Engineer: The target is a PadR family transcriptional regulator from Planctomycetota, or possibly one domain of it: MARRPAFDLIHGATDLLVLSILADGRAYGYAITKQLAARSEGAVRLTPGVLYPLLHKLEKQGLLLSSWETVQAEGNEDGRGRKRKWYRLSAKGRRRLEQRAAAHRAYQAVIESFLPRPKEEAG

The starting design is a 75-residue minibinder: SEEETDSEEEKIFDKMEKYYDEFWNFLEQLFDSVNNSSDWDGRSKSFSSLILRAFEPFYYYMQFLREFIEIEEDD

The two are predicted to dock like this:
Amino acid sequence: MARRPAFDLIHGATDLLVLSILADGRAYGYAITKQLAARSEGAVRLTPGVLYPLLHKLEKQGLLLSSWETVQAEGNEDGRGRKRKWYRLSAKGRRRLEQRAAAHRAYQAVIESFLPRPKEEAG
Amino acid sequence: SEEETDSEEEKIFDKMEKYYDEFWNFLEQLFDSVNNSSDWDGRSKSFSSLILRAFEPFYYYMQFLREFIEIEEDD
Repeated sequence: MARRPAFDLIHGATDLLVLSILADGRAYGYAITKQLAARSEGAVRLTPGVLYPLLHKLEKQGLLLSSWETVQAEGNEDGRGRKRKWYRLSAKGRRRLEQRAAAHRAYQAVIESFLPRPKEEAG
Repeated sequence: SEEETDSEEEKIFDKMEKYYDEFWNFLEQLFDSVNNSSDWDGRSKSFSSLILRAFEPFYYYMQFLREFIEIEEDD
């Protein structure tokens, strides 16, 4: 982990973040990583070696649905259309996200009640 | 660099996902073949074929992962 402090703060939180991205709409793997980085200001950066096993796990659990689509990206044909896998939340996935988010918020509220208050920064 | 919408990194991600998915699909077929022990003659032939077909996508997945790591290490 280069500049920022180590980010594996919580096990399972990565699952929650990915589900949260997909709650806003379907996305493919690279788009998920970009949105995670953008919403976290670079703190959450998943490599393909972490991302795709995670997506596979979530799909096997029935939390994601996927479909393959042909990419029409460049004006130069490479002889074979490139396929792209799109993910979206299943109904089970959306329920799991809501449950996990509520539990996380409750847990965080307890933790926050014990921490020193942040400066008047603008919280 | 192309003027297309997809970046070079984006194309690498798409390819790695494809090979990762193909690898797991073949692995699942392999495990199903092994667990269906009622056909030993077909099992042996099917097992070898699935192993060979799984190696190719896994090899490409690892190759692209190495390229991604090298790009990330420019810092």

Where do they meet?

Analyst: The binder's first helix runs across target Y28, Y30, P48, Y52 and H56, while its acidic side chains face target R82, R84, K85 and K60. The second helix adds L65 and F68 near target P48 and G49. All structures and binding effects here, however plausible, are predictions and not measurements.

Engineer: Would E4V+E10V tighten or loosen the predicted grip on the target?

Analyst: Loosen it, and the model cannot place the variant reliably. Binder E4 has no stable contact, but E10 hydrogen-bonds to target Y28, lies against Y30 and forms a salt bridge with R84. Valine can make neither polar link, so E10V is the likelier cause.

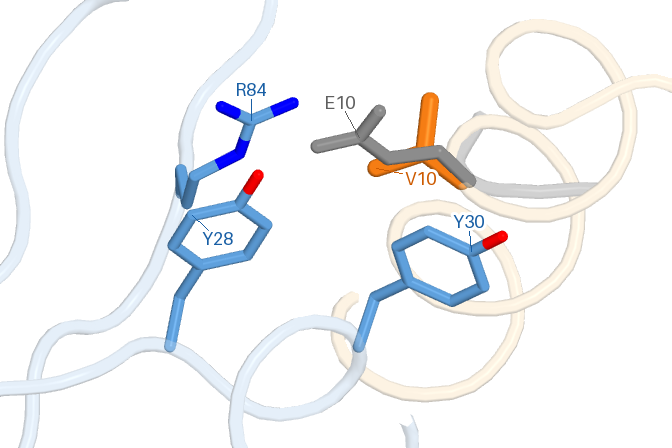
E10V beside target Y28, Y30 and R84, with the old side chain gray, the new one orange and target residues blue. These views use one predicted model apiece and draw its polar contacts as dashes; the text goes by what most predictions agree on, which may be fewer bonds.

Engineer: After D6K+S7A+E9K, is the binder expected to attach better?

Analyst: No, less well, with no dependable pose. Binder D6 pairs with target R82 and R84, E9 hydrogen-bonds to target Y30, and S7 only grazes that ring. Lysine at position 6 may be repelled by the arginines, though the substitutions are not separated.

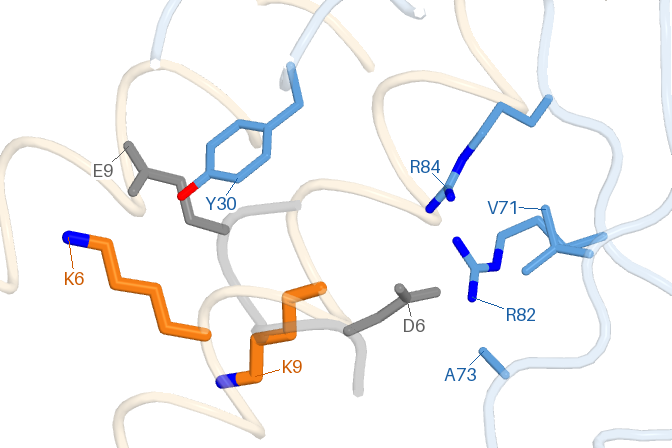
D6K and E9K overlaid on the earlier pose, near target Y30, R82 and R84.

Engineer: Does F13K+D14T+E28K show enhanced predicted affinity?

Analyst: No, diminished, and its placement is uncertain. Binder F13 nestles among target Y30, T33, P48, L51 and Y52, a largely nonpolar hollow that probably suits a charge poorly. The variant also gives up D14's salt bridges to target R82 and R84, and E28's to target K60.

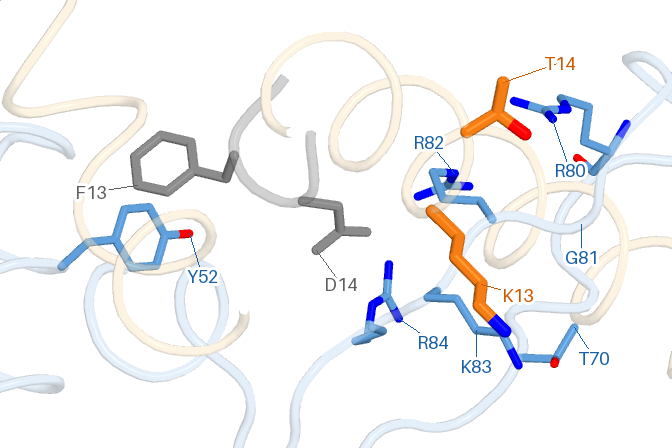
F13K and D14T overlaid on the earlier pose, near target Y52, R82 and R84.

Engineer: Is E17A+W24R deleterious to modelled binding?

Analyst: No, it is advantageous, and becomes the current lead. Binder A17 keeps the glutamate's contact with target Y52 but gives up K85 and the hydrogen bond to Y87. R24 lies against target H56 as the tryptophan does, and adds a hydrogen bond. Binder D14 and D21 also settle against target R84 and K85. Either the new bond or a closer fit could explain the gain.

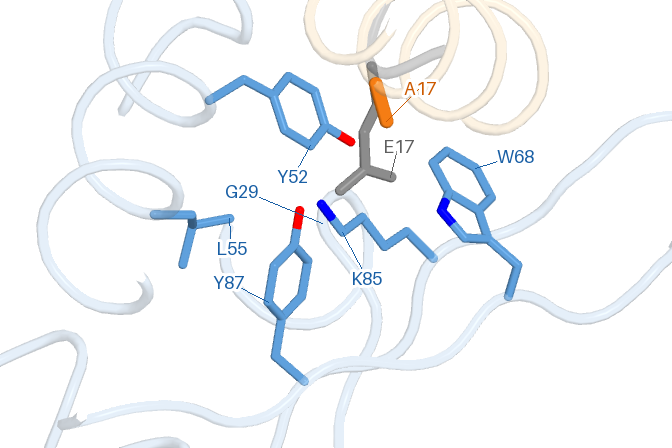
E17A with target Y52, K85 and Y87.

Engineer: Would E10I+F13H+F68S tighten or loosen the computed grip?

Analyst: Loosen it greatly, leaving no trustworthy pose. Binder E10's links to target Y28 and R84 go, the ring in the hollow becomes more polar, and serine cannot cover target T47 and P48 as binder F68 does. Any of these could contribute.

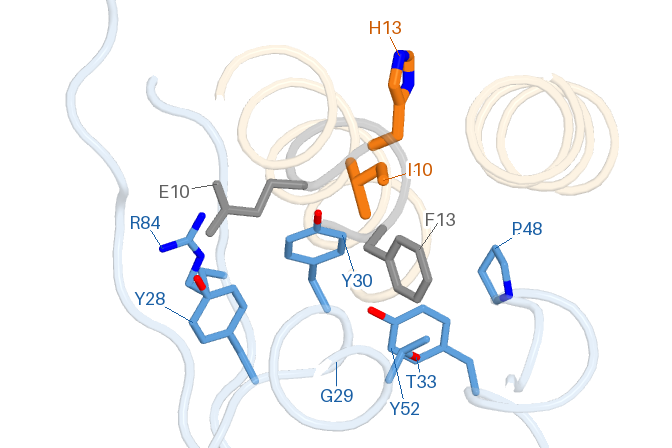
F13H and E10I overlaid on the earlier pose, near target Y28, Y30, Y52 and R84.

Engineer: With K11R+F13H+L65E, does the binder attach better in the prediction?

Analyst: No, about as before. Binder H13 loses touch with target G29 and L51 but adds a hydrogen bond to Y52, perhaps an even trade. R11 stays against target R82 despite their like charges, and E65 keeps target G49 but loses P48. Histidine at 13 can evidently be tolerated.

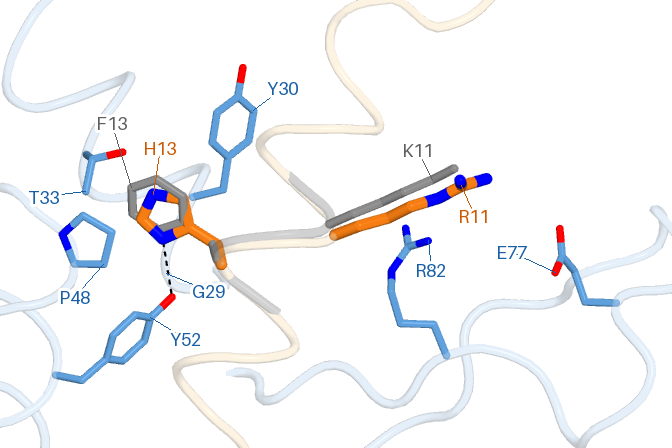
F13H and K11R with target Y30, P48, Y52 and R82.

Engineer: Does D14G+K15S have higher predicted affinity than the current lead?

Analyst: No, much lower, and the pose is unresolved. Binder D14 loses its salt bridges to target R82 and R84, and K15 its bridge to target E77. Glycine may also destabilize the helix.

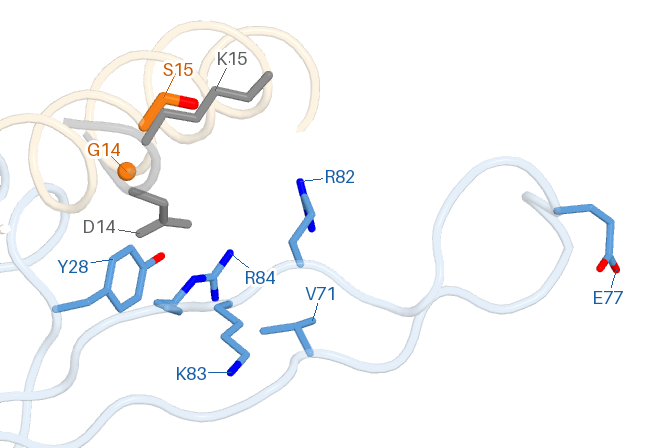
D14G and K15S with target E77, R82 and R84.

Engineer: Is M16I+K18F+Q63K expected to harm binding?

Analyst: No, it helps greatly and becomes the current lead. Binder K18 only brushes target W68, whereas F18 rests against both W68 and K83. I16 keeps the methionine's contacts with target P48 and Y52, K63 makes no lasting contact, and binder D21 fits less closely against target K85. The new aromatic contact is the most plausible source of the gain, though no variant isolates it.

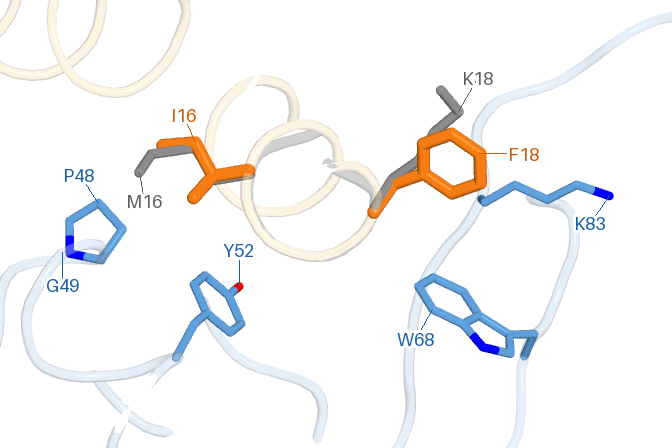
M16I and K18F with target P48, Y52, W68 and K83.

Engineer: Would E9R+F13H+A17G tighten or loosen the modelled grip?

Analyst: Tighten it, making this the current lead. Binder R9 still lies along target Y30, H13 loses target T33 but adds a hydrogen bond to Y52, and G17 only skims Y52. Binder D6 trades target R84 for a salt bridge with K34 and a hydrogen bond to Y30, while binder F68 leaves target T47. This rearrangement may matter as much as any single side chain.

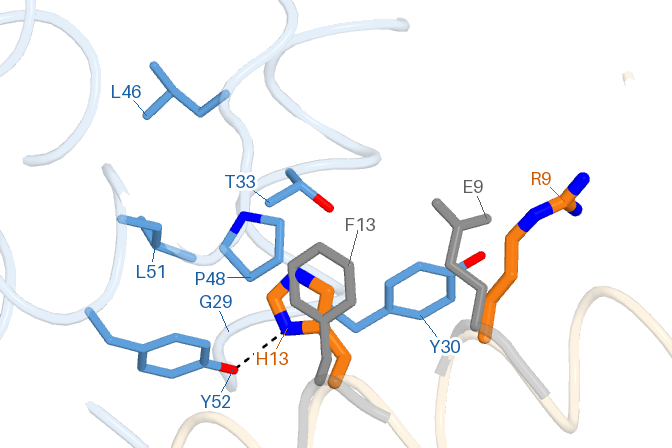
F13H and E9R with target G29, Y30, P48 and Y52.

Engineer: After E3A+K11A+F64Y, is attachment predicted to improve?

Analyst: No, it stays about the same. Binder position 3 remains off the interface, A11 touches target R82 as the lysine does, and Y64 gains a hydrogen bond to target D78. Binder E10 and K15 gain salt bridges to target R82 and D78, while H13 loses target G29. The contacts do not explain why the extra polar links bring no benefit.

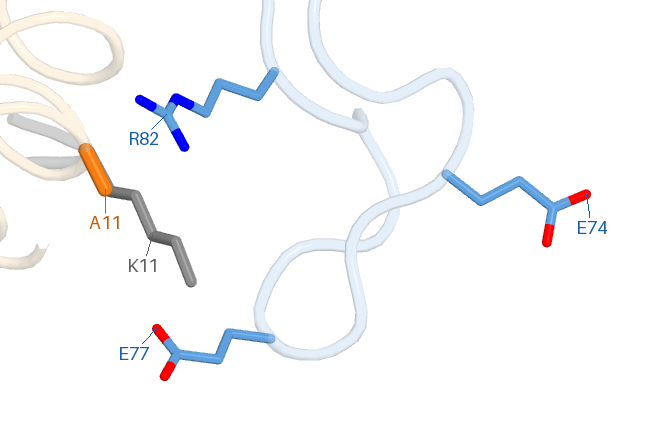
K11A with target E74, E77 and R82.

Engineer: Does K11A+F58Y show enhanced computed affinity?

Analyst: No, comparable. Binder A11 again touches target R82, and position 58 has no stable contact with either ring. Binder K15 again gains target D78, and H13 loses target G29. The charge at position 11 seems dispensable.

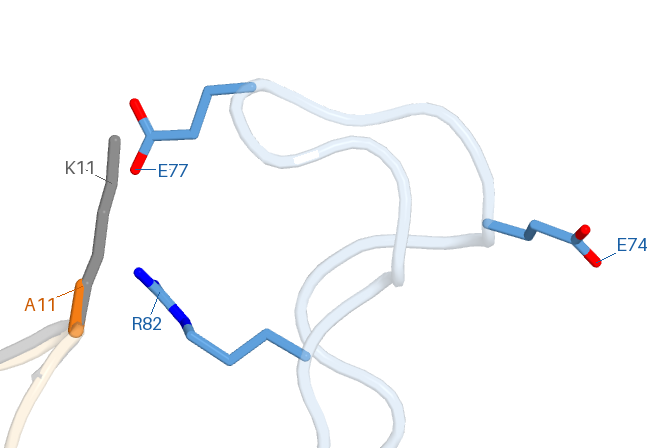
K11A beside target R82, with E74 and E77 also drawn.

Engineer: Is R9L+F58Y+F64Y deleterious in the prediction?

Analyst: No, it is neutral. Binder L9 covers target Y30 as arginine does, suggesting that this contact needs no charge. Y58 stays clear, Y64 just grazes target E77 and D78, and binder K15 gains a hydrogen bond to the backbone of target G81.

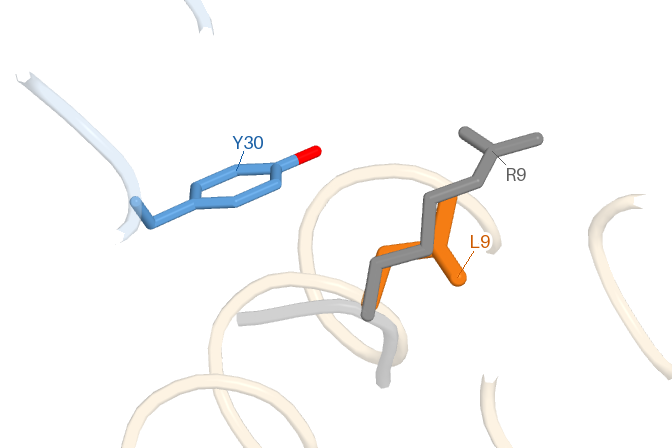
R9L against target Y30.

Engineer: Would E10I+G17A+F64Y strengthen or weaken the predicted hold?

Analyst: Weaken it sharply, with no reliable placement. Alanine at 17, beside target Y52, is present in earlier leads, and F64Y appears in neutral variants. That points to E10I, which removes the hydrogen bond to target Y28 and the salt bridge to R84.

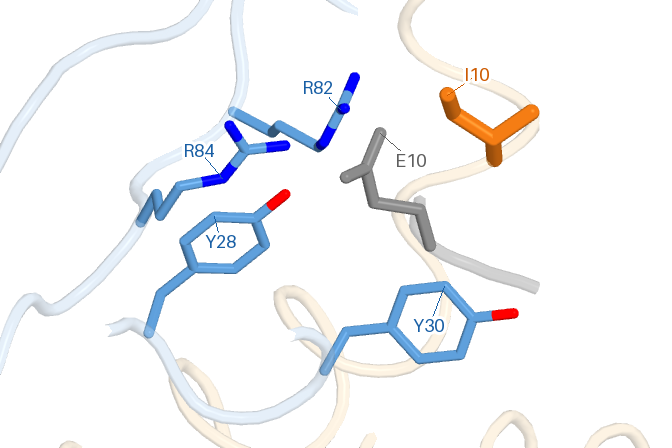
E10I overlaid on the earlier pose, near target Y28, Y30, R82 and R84.

Engineer: With H13M+E28I+L65I, should the binder attach better in the model?

Analyst: No, less well. Binder M13 touches the same target residues as histidine but lacks its side-chain hydrogen bond to Y52. I28 loses the glutamate's links to target H56 and K60, and I65 leaves target P48 and scarcely reaches G49. Binder F68 gains target Y30, apparently too little to compensate.

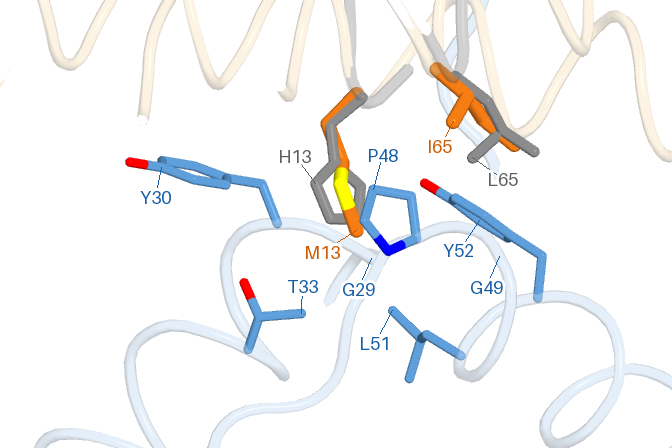
H13M and L65I with target Y30, P48, G49 and Y52.

Engineer: Does R9H+K11R+D14S raise predicted affinity over the current lead?

Analyst: No, it lowers it greatly, and no pose is convincing. K11R, beside target R82, is tolerated in an earlier variant, while histidine's effect against target Y30 is unknown. The main suspect is D14S, which removes the charge pairing with target R82 and R84.

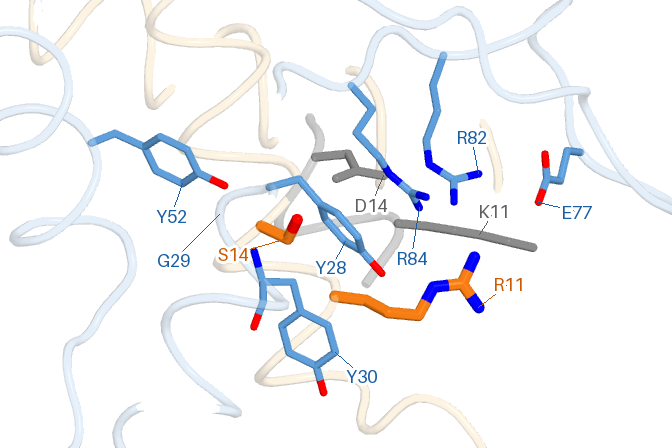
D14S and K11R overlaid on the earlier pose, near target R82 and R84.

Engineer: Is H13A+D14W+R24Q deleterious to computed binding?

Analyst: Yes, severely, and the binder has no clear position. Alanine would leave the hollow by target Y30 and Y52 mostly empty, tryptophan cannot form salt bridges with target R82 and R84, and glutamine may not reproduce R24's hold on target H56. Their shares cannot be separated.

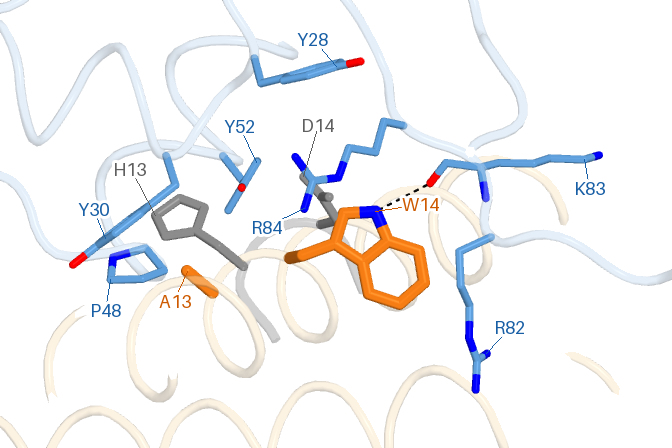
H13A and D14W with target Y30, Y52, R82 and R84.

Engineer: Would G17M+Y20W+R24L tighten or loosen the expected grip?

Analyst: Loosen it a great deal, leaving the pose in doubt. Binder G17 sits by target Y52, and Y20 fits against target Y52, P53 and H56, so enlarging both may crowd that surface. Leucine also cannot make R24's hydrogen bond to target H56.

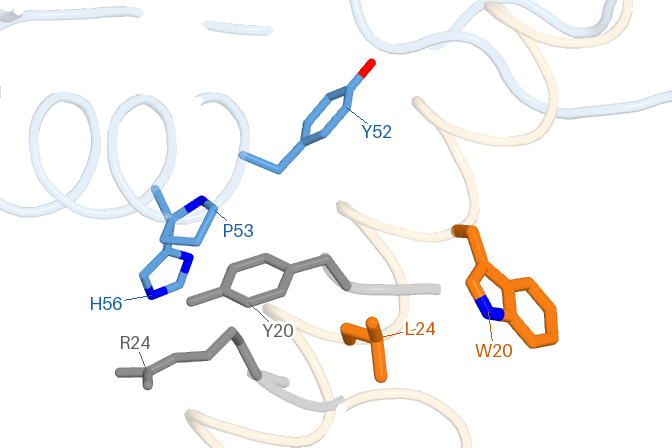
Y20W and R24L overlaid on the earlier pose, near target Y52, P53 and H56.

Engineer: After K11Y+H13W+F68Y, is the binder predicted to attach better?

Analyst: No, about as before. Binder W13 reaches further, to target T33, L46, T47 and L51, but loses the side-chain hydrogen bond to Y52. Y11 keeps target R82, Y68 adds target T47, and binder E10 and K15 gain polar links. Binder L65, however, leaves target P48 and G49, so the gains and losses may cancel.

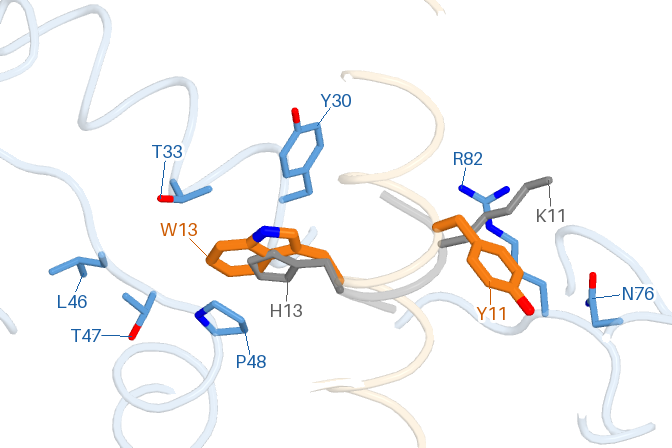
H13W and K11Y with target Y30, T33, L46, T47, P48 and R82.

Engineer: Which design comes out best overall?

Analyst: The current lead, carrying E9R+F13H+M16I+E17G+K18F+W24R+Q63K. It is predicted to bind far better than the start, with a confidently modelled interface: SEEETDSEREKIHDKIGFYYDEFRNFLEQLFDSVNNSSDWDGRSKSFSSLILRAFEPFYYYMKFLREFIEIEEDD

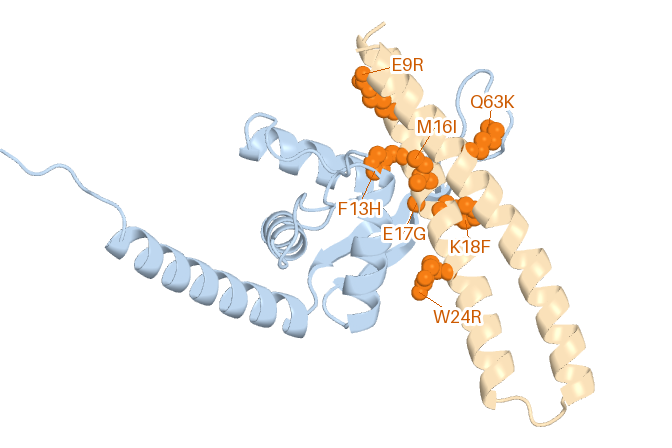
The final complex, with the target pale blue, the binder pale orange and side chains that differ from the start as orange spheres.

Engineer: What does this target want from a binder?

Analyst: The predictions favor acids at binder positions 10 and 14, facing target Y28, R82 and R84. Every variant replacing either fares worse, although always alongside other substitutions. Binder D6, D21 and E28 extend the charge pairing to target K34, K85 and K60.

They also favor a ring at binder position 13, between target Y30, P48 and Y52, where histidine, phenylalanine and tryptophan all fit. The best design has F18 against target W68, a small residue at 17, Y20 and R24 at target H56, and nonpolar I16, L65 and F68 around target P48. Binder position 11 tolerates varied side chains, 9 accepts arginine or leucine, and tyrosine at 58 or 64 offers no evident gain.

On this computed evidence, avoid removing the acids at 10 and 14, putting lysine or alanine at 13, or enlarging 17 and 20 together.